The target was a Fur family ferric uptake regulator from Acidaminococcus, one of a group of metal-sensing bacterial transcription factors.

Target sequence: MLSPKELSEILKAKGMKITPQRLEVYRAFTGPEEHPTATEIYEKVRLQMPTLSFATIYQSLGFFCRLHLLQTIDVGDGVMRYDVEPRPHPHFRCEQCGKVFNLDFTYHKHLDQDVAKKTGFTIRCHQTYFLGTCRECQK

Starting sequence of the 92-residue minibinder: PSILKKAMKEAEKRLNAAKSPEEFTQIALELFVDFLKKQGPNDEKAVNEFQMLILKLYKKNKVGPNVIIPKMMPALDKARKKAAKAAGIKPQ

Modelled complex:
């Protein structure tokens, strides 16, 4: 996760500006362990900038995704979530509490290659998620 | 009752009666596009309030909002560009 200075330097090197609304959207992420929805980011940013619209916040999230500073993740529940770790990695969703966890497992490039060989498709990436019950919900 | 309040009342009625996630999303987008035509796309407070109601109804009815958000945002952008062109203002 980038500091405000690091973020500003990356954007400046790309010939881009960091606006106050973009900074507040990025700052709404507290670390790589959270996977907020656009609505959750909207609610957090409103605490600092109460006049910002959902559309502006959504556009800011899209901006960071296009720059590969965020990614969107899908864990099978029809809810779009964002991740400040833009590199693909596996996730887990607890079916009891809905919490999403990062999994410390290697991204399996071999799977992309095997699918490409069998299908003839060009494979850009894949996402892996697991479903079940987290340790807290097992108590 | 304002355009916003009438739209919100209609959205609650129609979306709570939807029989599938596909019908829910079709109705939600229809209602949003119609609202933009009547209210105007540049009333940010009203547009935001209606969007947040739609998302709340998705959550209440346990329908994943994943499909509707990427449909509502281009619809809003298109409506704003159309309104800017009609007013002689260049779009951003």
């Amino acid at each position: 996760m980038l500091s405000p200075k690091e973020l500003s330097e990356i954007l400046k090197a790309k010939g881009m500006k960091i606006t106050p609304q973009r900074l507040e959207v990025y700052r709404a992420f507290t670390g790589p362990e959270e996977h907020p929805t656009a609505t959750e980011i909207y609610e957090k940013v409103r605490l600092q900038m109460p006049t910002l619209s959902f559309a502006t916040i959504y556009q800011s999230l899209g901006f960071f995704c296009r720059l590969h500073l965020l990614q969107t993740i899908d864990v099978g529940d029809g809810v779009m979530r964002y991740d400040v770790e833009p590199r693909p990695h596996p996730h887990f969703r607890c079916e009891q509490c809905g919490k999403v966890f990062n999994l410390d497992f290697t991204y399996h490039k071999h799977l992309d290659q095997d699918v490409a060989k069998k299908t003839g498709f060009t494979i850009r990436c894949h996402q892996t998620y697991f479903l079940g019950t987290c340790r807290e919900c097992q108590k | 009752p304002s355009i916003l309040k009438k739209a919100m009342k209609e959205a609650e009625k129609r979306l709570n009666a939807a029989k599938s996630p596909e019908e829910f999303t079709q109705i939600a987008l229809e209602l949003f596009v119609d609202f933009l035509k009547k209210q105007g796309p540049n009333d940010e407070k009203a547009v935001n309030e209606f969007q947040m109601l739609i998302l709340k109804l998705y959550k209440k009815n346990k329908v994943g909002p994943n499909v509707i958000i990427p449909k509502m945002m281009p619809a809003l952008d298109k409506a704003r560009k159309k309104a800017a062109k009609a007013a002689g203002i260049k779009p951003q």

The site on the target combined a helical surface, including aromatic Tyr42, Phe54 and Tyr58, with loop residues at Ser53 and from Asp77 to Met80. The binder faced it with helix 3, helix 4 and the loop between them.

All structures and effects described here were computed from models of the interface, not measured. Each mutant was compared with its parent, the best design up to that point.

## Mutant 1: position 70

In binder helix 4, p.Pro70Phe made predicted affinity much lower. The proline had only grazed target Tyr58, and the mutant could not be placed reliably on the target. That faint contact explains little, though a large ring may not have fitted there.

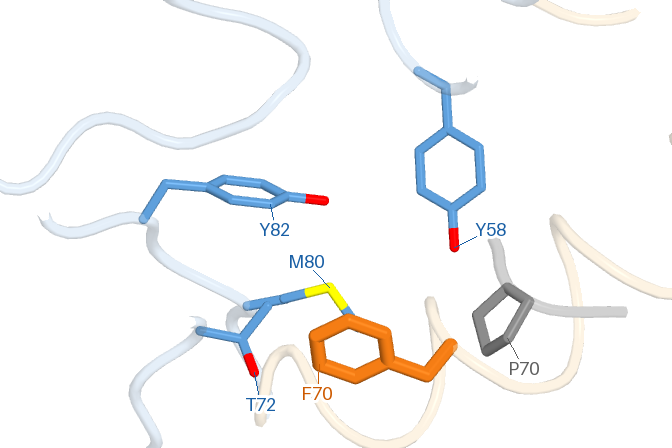
p.Pro70Phe overlaid on the parent's pose near target Tyr58, Met80 and Tyr82, with the old side chain gray, the new one orange and target residues blue. In every panel, a dashed line is a polar contact in that particular model; the text counts only contacts that most of the models share.

## Mutant 2: position 69

The calculation strongly disfavored p.Ile69Asn, also in helix 4. Isoleucine had rested against target Phe54 and Tyr58, whereas asparagine gave no dependable binding arrangement. A polar amide was probably a poor substitute for hydrocarbon against those rings.

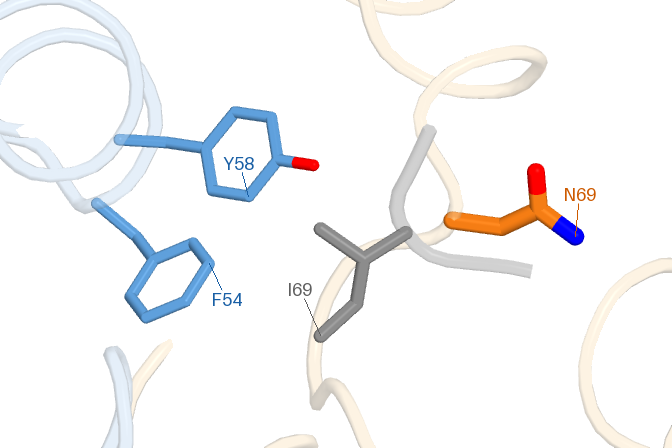
p.Ile69Asn beside target Phe54 and Tyr58.

## Mutant 3: position 66

With p.Asn66His in the binder's loop, predicted affinity was about the same, and the parent was kept. Asparagine had contacted target Gly78 and Met80 and hydrogen-bonded to the Met80 backbone. Histidine merely brushed Gly78, and the contacts do not explain why this loss cost so little.

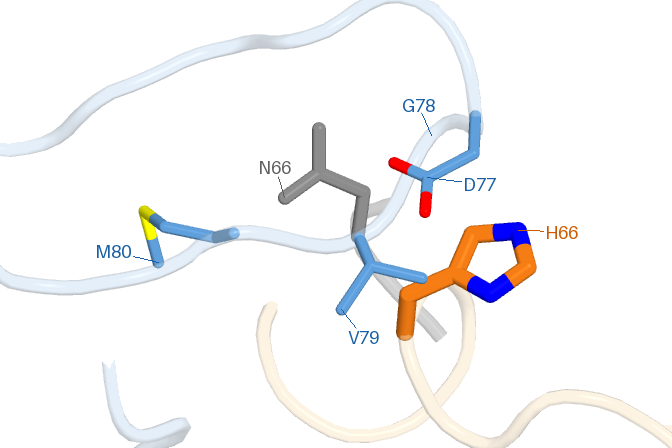
p.Asn66His at the target loop from Asp77 to Met80.

## Mutant 4: positions 44, 65 and 69

Predicted affinity was far lower for p.Glu44Gln + p.Pro65Leu + p.Ile69Met. Binder Glu44, in helix 3, had lightly touched target Ser53, as loop residue Pro65 had target Gly78 and Val79. The mutant's placement was uncertain. Disturbing the fit of binder Ile69 against target Phe54 and Tyr58 is one possible cause, but the mutations were not separated.

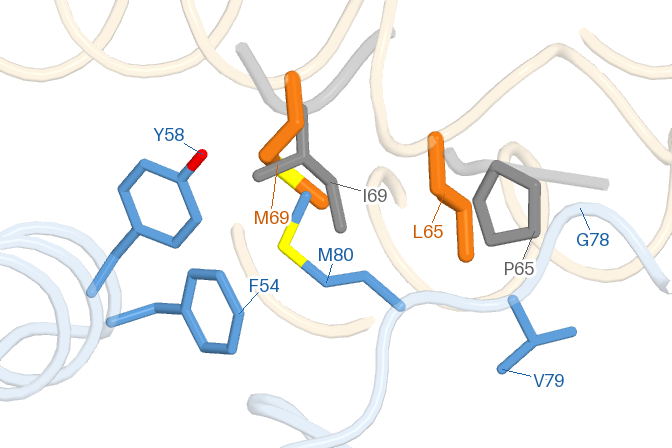
p.Ile69Met + p.Pro65Leu near target Phe54, Tyr58, Gly78 and Val79.

## Mutant 5: positions 52, 69 and 73

The combination p.Met52Phe + p.Ile69Phe + p.Met73Ile was heavily disfavored by the calculation. All three original residues had met target Phe54, with Met52 in helix 3 also reaching target Tyr42, and Met73 in helix 4 reaching target Ala55 and Tyr58. Although every replacement was hydrophobic, no convincing complex emerged, suggesting that shape mattered too.

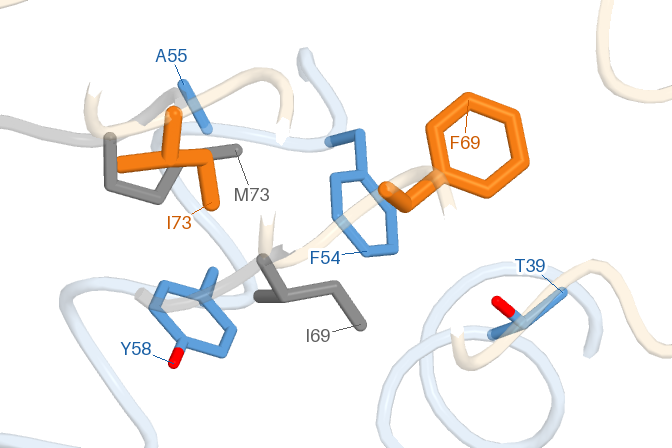
p.Met73Ile + p.Ile69Phe with target Phe54, Ala55 and Tyr58.

## Mutant 6: position 76

Further along helix 4, p.Leu76Asp gave much lower predicted affinity. Leucine had made only glancing contact with target Ala55, yet the mutant lacked a reliable pose. Aspartate may have weakened the helix or brought a charge into nonpolar surroundings.

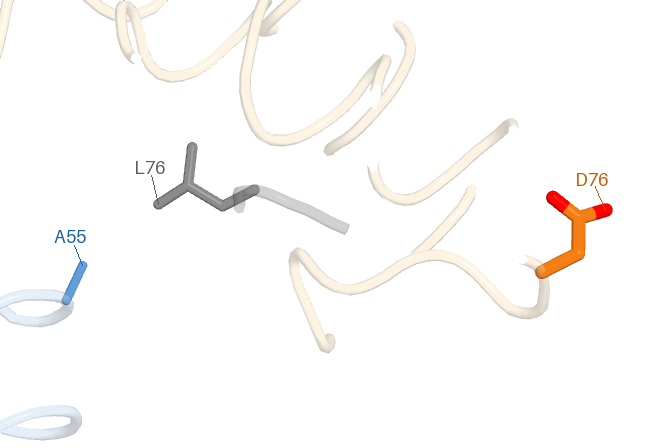
p.Leu76Asp superimposed on the parent's pose beside target Ala55.

## Mutant 7: position 51

In helix 3, p.Gln51Met gave much higher predicted affinity, and this mutant became the parent. Glutamine had skimmed target Phe54 and Ala55, while methionine settled against Phe54. A flexible nonpolar chain of similar length probably covered the ring better than the amide had.

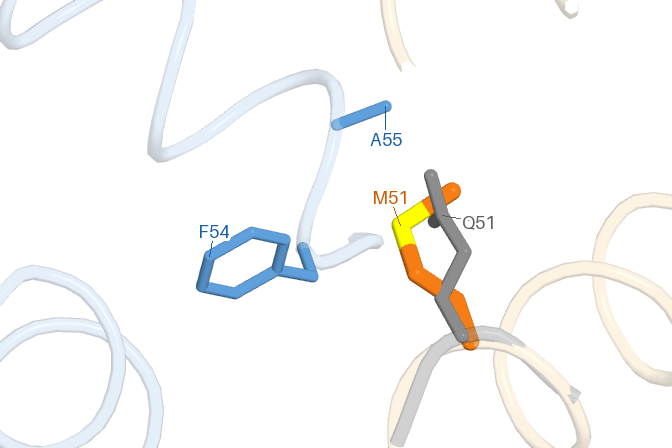
p.Gln51Met next to target Phe54 and Ala55.

## Mutant 8: position 55

One helical turn away, p.Leu55Tyr was strongly disfavored by the calculation. Leucine had lain against target Phe54, but with tyrosine the binder had no well-defined position. The longer, rigid side chain and its hydroxyl may have been hard to accommodate among the residues around that ring.

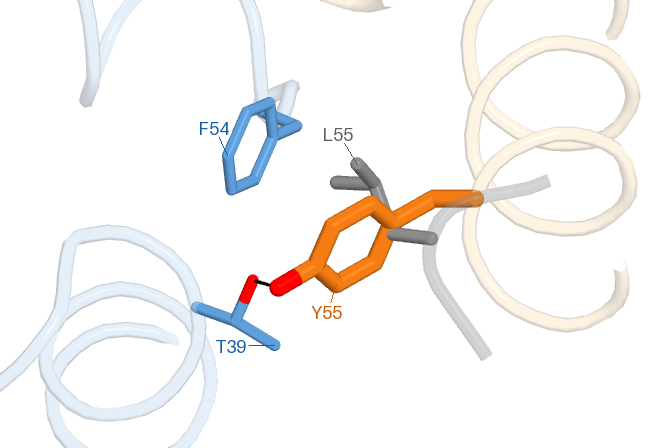
p.Leu55Tyr near target Thr39 and Phe54.

## Mutant 9: position 66

Predicted affinity was lower with p.Asn66Trp. In this parent, the loop asparagine had nestled against target Gly78, Val79 and Met80, hydrogen-bonding to the backbones of Gly78 and Met80. Tryptophan still contacted Gly78 and Val79 but lost those bonds. Binder Glu44 gained packing and a hydrogen bond with target Ser53, apparently too little to compensate.

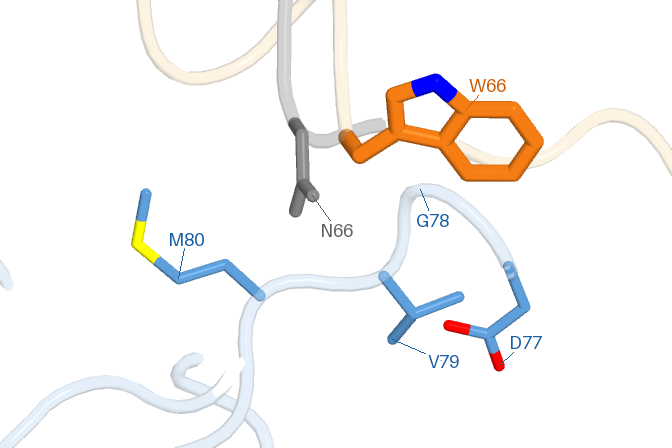
p.Asn66Trp alongside target Asp77, Gly78, Val79 and Met80.

## Mutant 10: position 73

The helix 4 mutation p.Met73Tyr left predicted affinity far lower. Methionine had spanned target Phe54, Ala55 and Tyr58, and the tyrosine version produced no trustworthy complex. A stiff ring perhaps could not follow that surface as a flexible chain did.

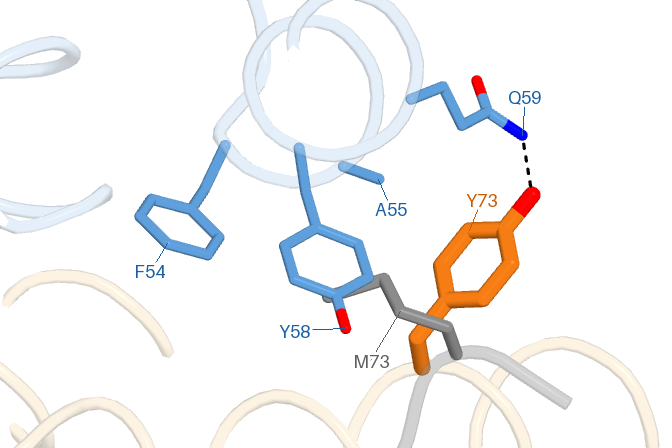
p.Met73Tyr among target Phe54, Ala55, Tyr58 and Gln59.

## Mutant 11: position 48

The calculation heavily disfavored p.Asn48Val in helix 3. Asparagine had sat against target Ser53 and hydrogen-bonded to target Tyr42 and the backbone of Phe54. Valine's side chain cannot form such bonds, a likely reason why no clear binding mode remained.

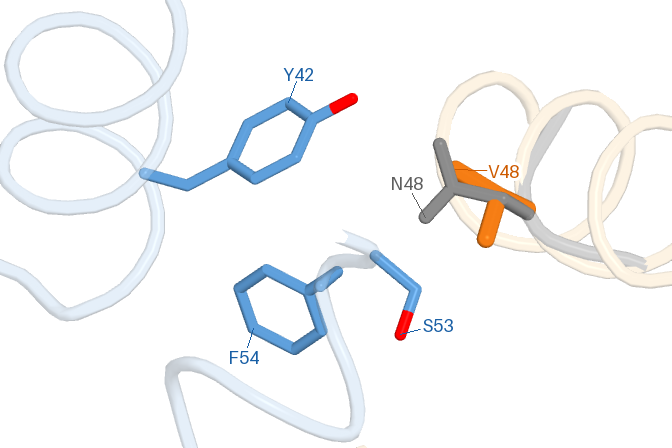
p.Asn48Val laid over the parent's pose, with target Tyr42, Ser53 and Phe54.

## Mutant 12: positions 48, 51 and 64

For p.Asn48Gln + p.Met51Glu + p.Gly64Pro, predicted affinity was much lower. These mutations lengthened the hydrogen-bonding amide, put a charge where methionine had met target Phe54, and stiffened a binder loop position that had grazed target Asp77, Gly78 and Val79. Any of them could account for the mutant's uncertain placement.

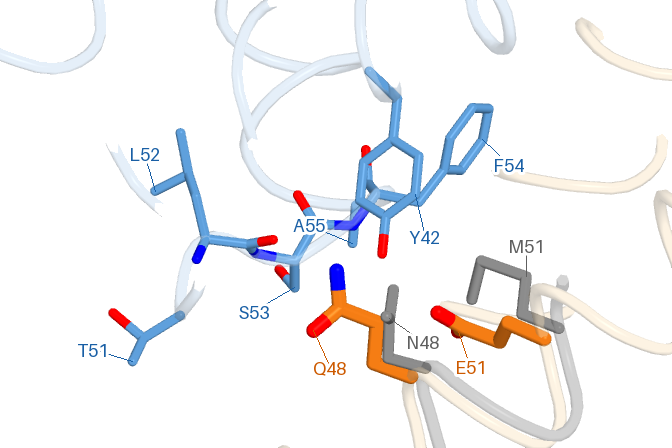
p.Asn48Gln + p.Met51Glu overlaid on the parent's pose near target Tyr42, Ser53, Phe54 and Ala55.

## Mutant 13: positions 66, 69 and 73

Together, p.Asn66Met + p.Ile69Val + p.Met73Gln were strongly disfavored by the calculation, and no dependable complex was found. The binder lost the amide facing the target's loop, shortened a side chain against target Phe54 and Tyr58, and made another on that patch polar. Their individual effects could not be told apart.

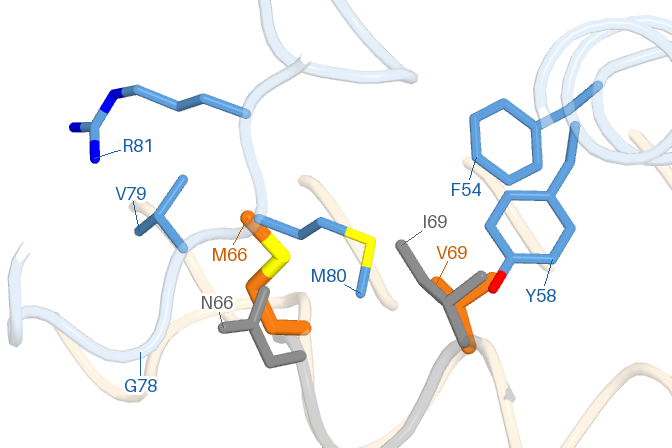
p.Asn66Met + p.Ile69Val placed on the parent's pose by target Phe54, Tyr58, Gly78 and Met80.

## Mutant 14: position 65

In the binder's loop, p.Pro65Gln resulted in far lower predicted affinity. Proline had leaned on target Val79 in this parent, while the glutamine mutant could not be positioned with confidence. A long, flexible polar side chain may have suited this spot poorly.

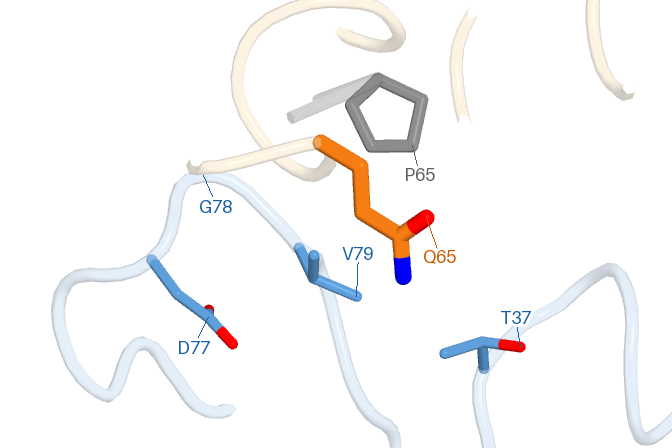
p.Pro65Gln superimposed on the parent's pose near target Asp77, Gly78 and Val79.

## Mutant 15: position 65

At the same position, p.Pro65Thr was favored by the calculation and joined p.Gln51Met in the parent. Packing against target Val79 gave way to a backbone-to-backbone hydrogen bond with target Gly78, and binder Glu44 gained packing and a hydrogen bond with target Ser53. Removing proline cannot be the whole explanation, since glutamine did that too. Threonine's compact shape may have let the loops meet more comfortably.

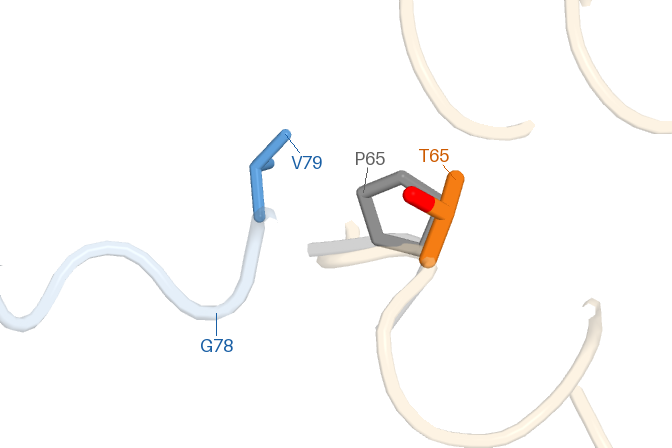
p.Pro65Thr beside target Gly78 and Val79.

## Mutant 16: positions 45, 52 and 74

Predicted affinity was higher with p.Lys45Ala + p.Met52Ile + p.Pro74Lys, and all three were kept. Binder Ile52 contacted target Tyr42 and Phe54 as methionine had, while binder Met73 exchanged its contact with target Phe54 for one with Gln59. Binder positions 45 and 74 had no persistent target contact before or after. Replacing proline may have relaxed helix 4, but no single mutation can be credited.

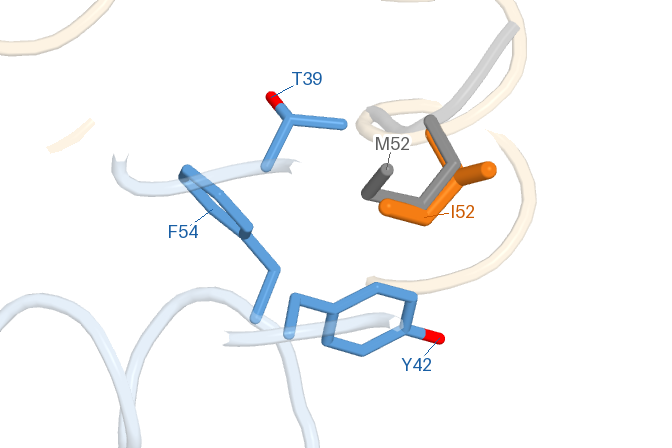
p.Met52Ile with target Thr39, Tyr42 and Phe54.

## The final design and what the target wants

The best design carried p.Lys45Ala + p.Gln51Met + p.Met52Ile + p.Pro65Thr + p.Pro74Lys. Its interface was confidently modelled, and its predicted affinity was far higher than that of the starting design.

Final sequence: PSILKKAMKEAEKRLNAAKSPEEFTQIALELFVDFLKKQGPNDEAAVNEFMILILKLYKKNKVGTNVIIPKMMKALDKARKKAAKAAGIKPQ

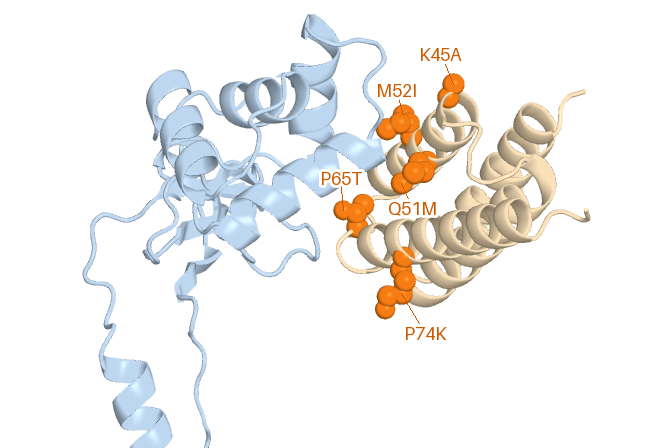
The whole final complex, with the target pale blue, the binder pale orange and side chains that differ from the start as orange spheres.

The predictions favored a close-fitting, nonaromatic hydrophobic surface around target Phe54 and its neighbors Tyr42 and Tyr58. Binder Met51, Ile52 and Leu55 supplied it from helix 3, and Ile69 and Met73 from helix 4. The largest gain from a single mutation came from extending that surface with methionine at position 51.

Around this patch, the predictions favored compact polar residues. Binder Asn48 bonded to target Tyr42 and the Phe54 backbone, while binder Thr65 and Asn66 engaged the backbone of the target's loop, although histidine was tolerated at position 66 in the starting design. Binder Glu44 added a hydrogen bond to target Ser53.

The calculations argued against bulky aromatics at binder positions 55, 66, 70 and 73, and against valine at 48, glutamine at 65, asparagine at 69 and aspartate at 76. Light contact did not make a position safe to change: binder Pro70 and Leu76 hardly met the target, yet the replacement tried at each sharply lowered predicted affinity.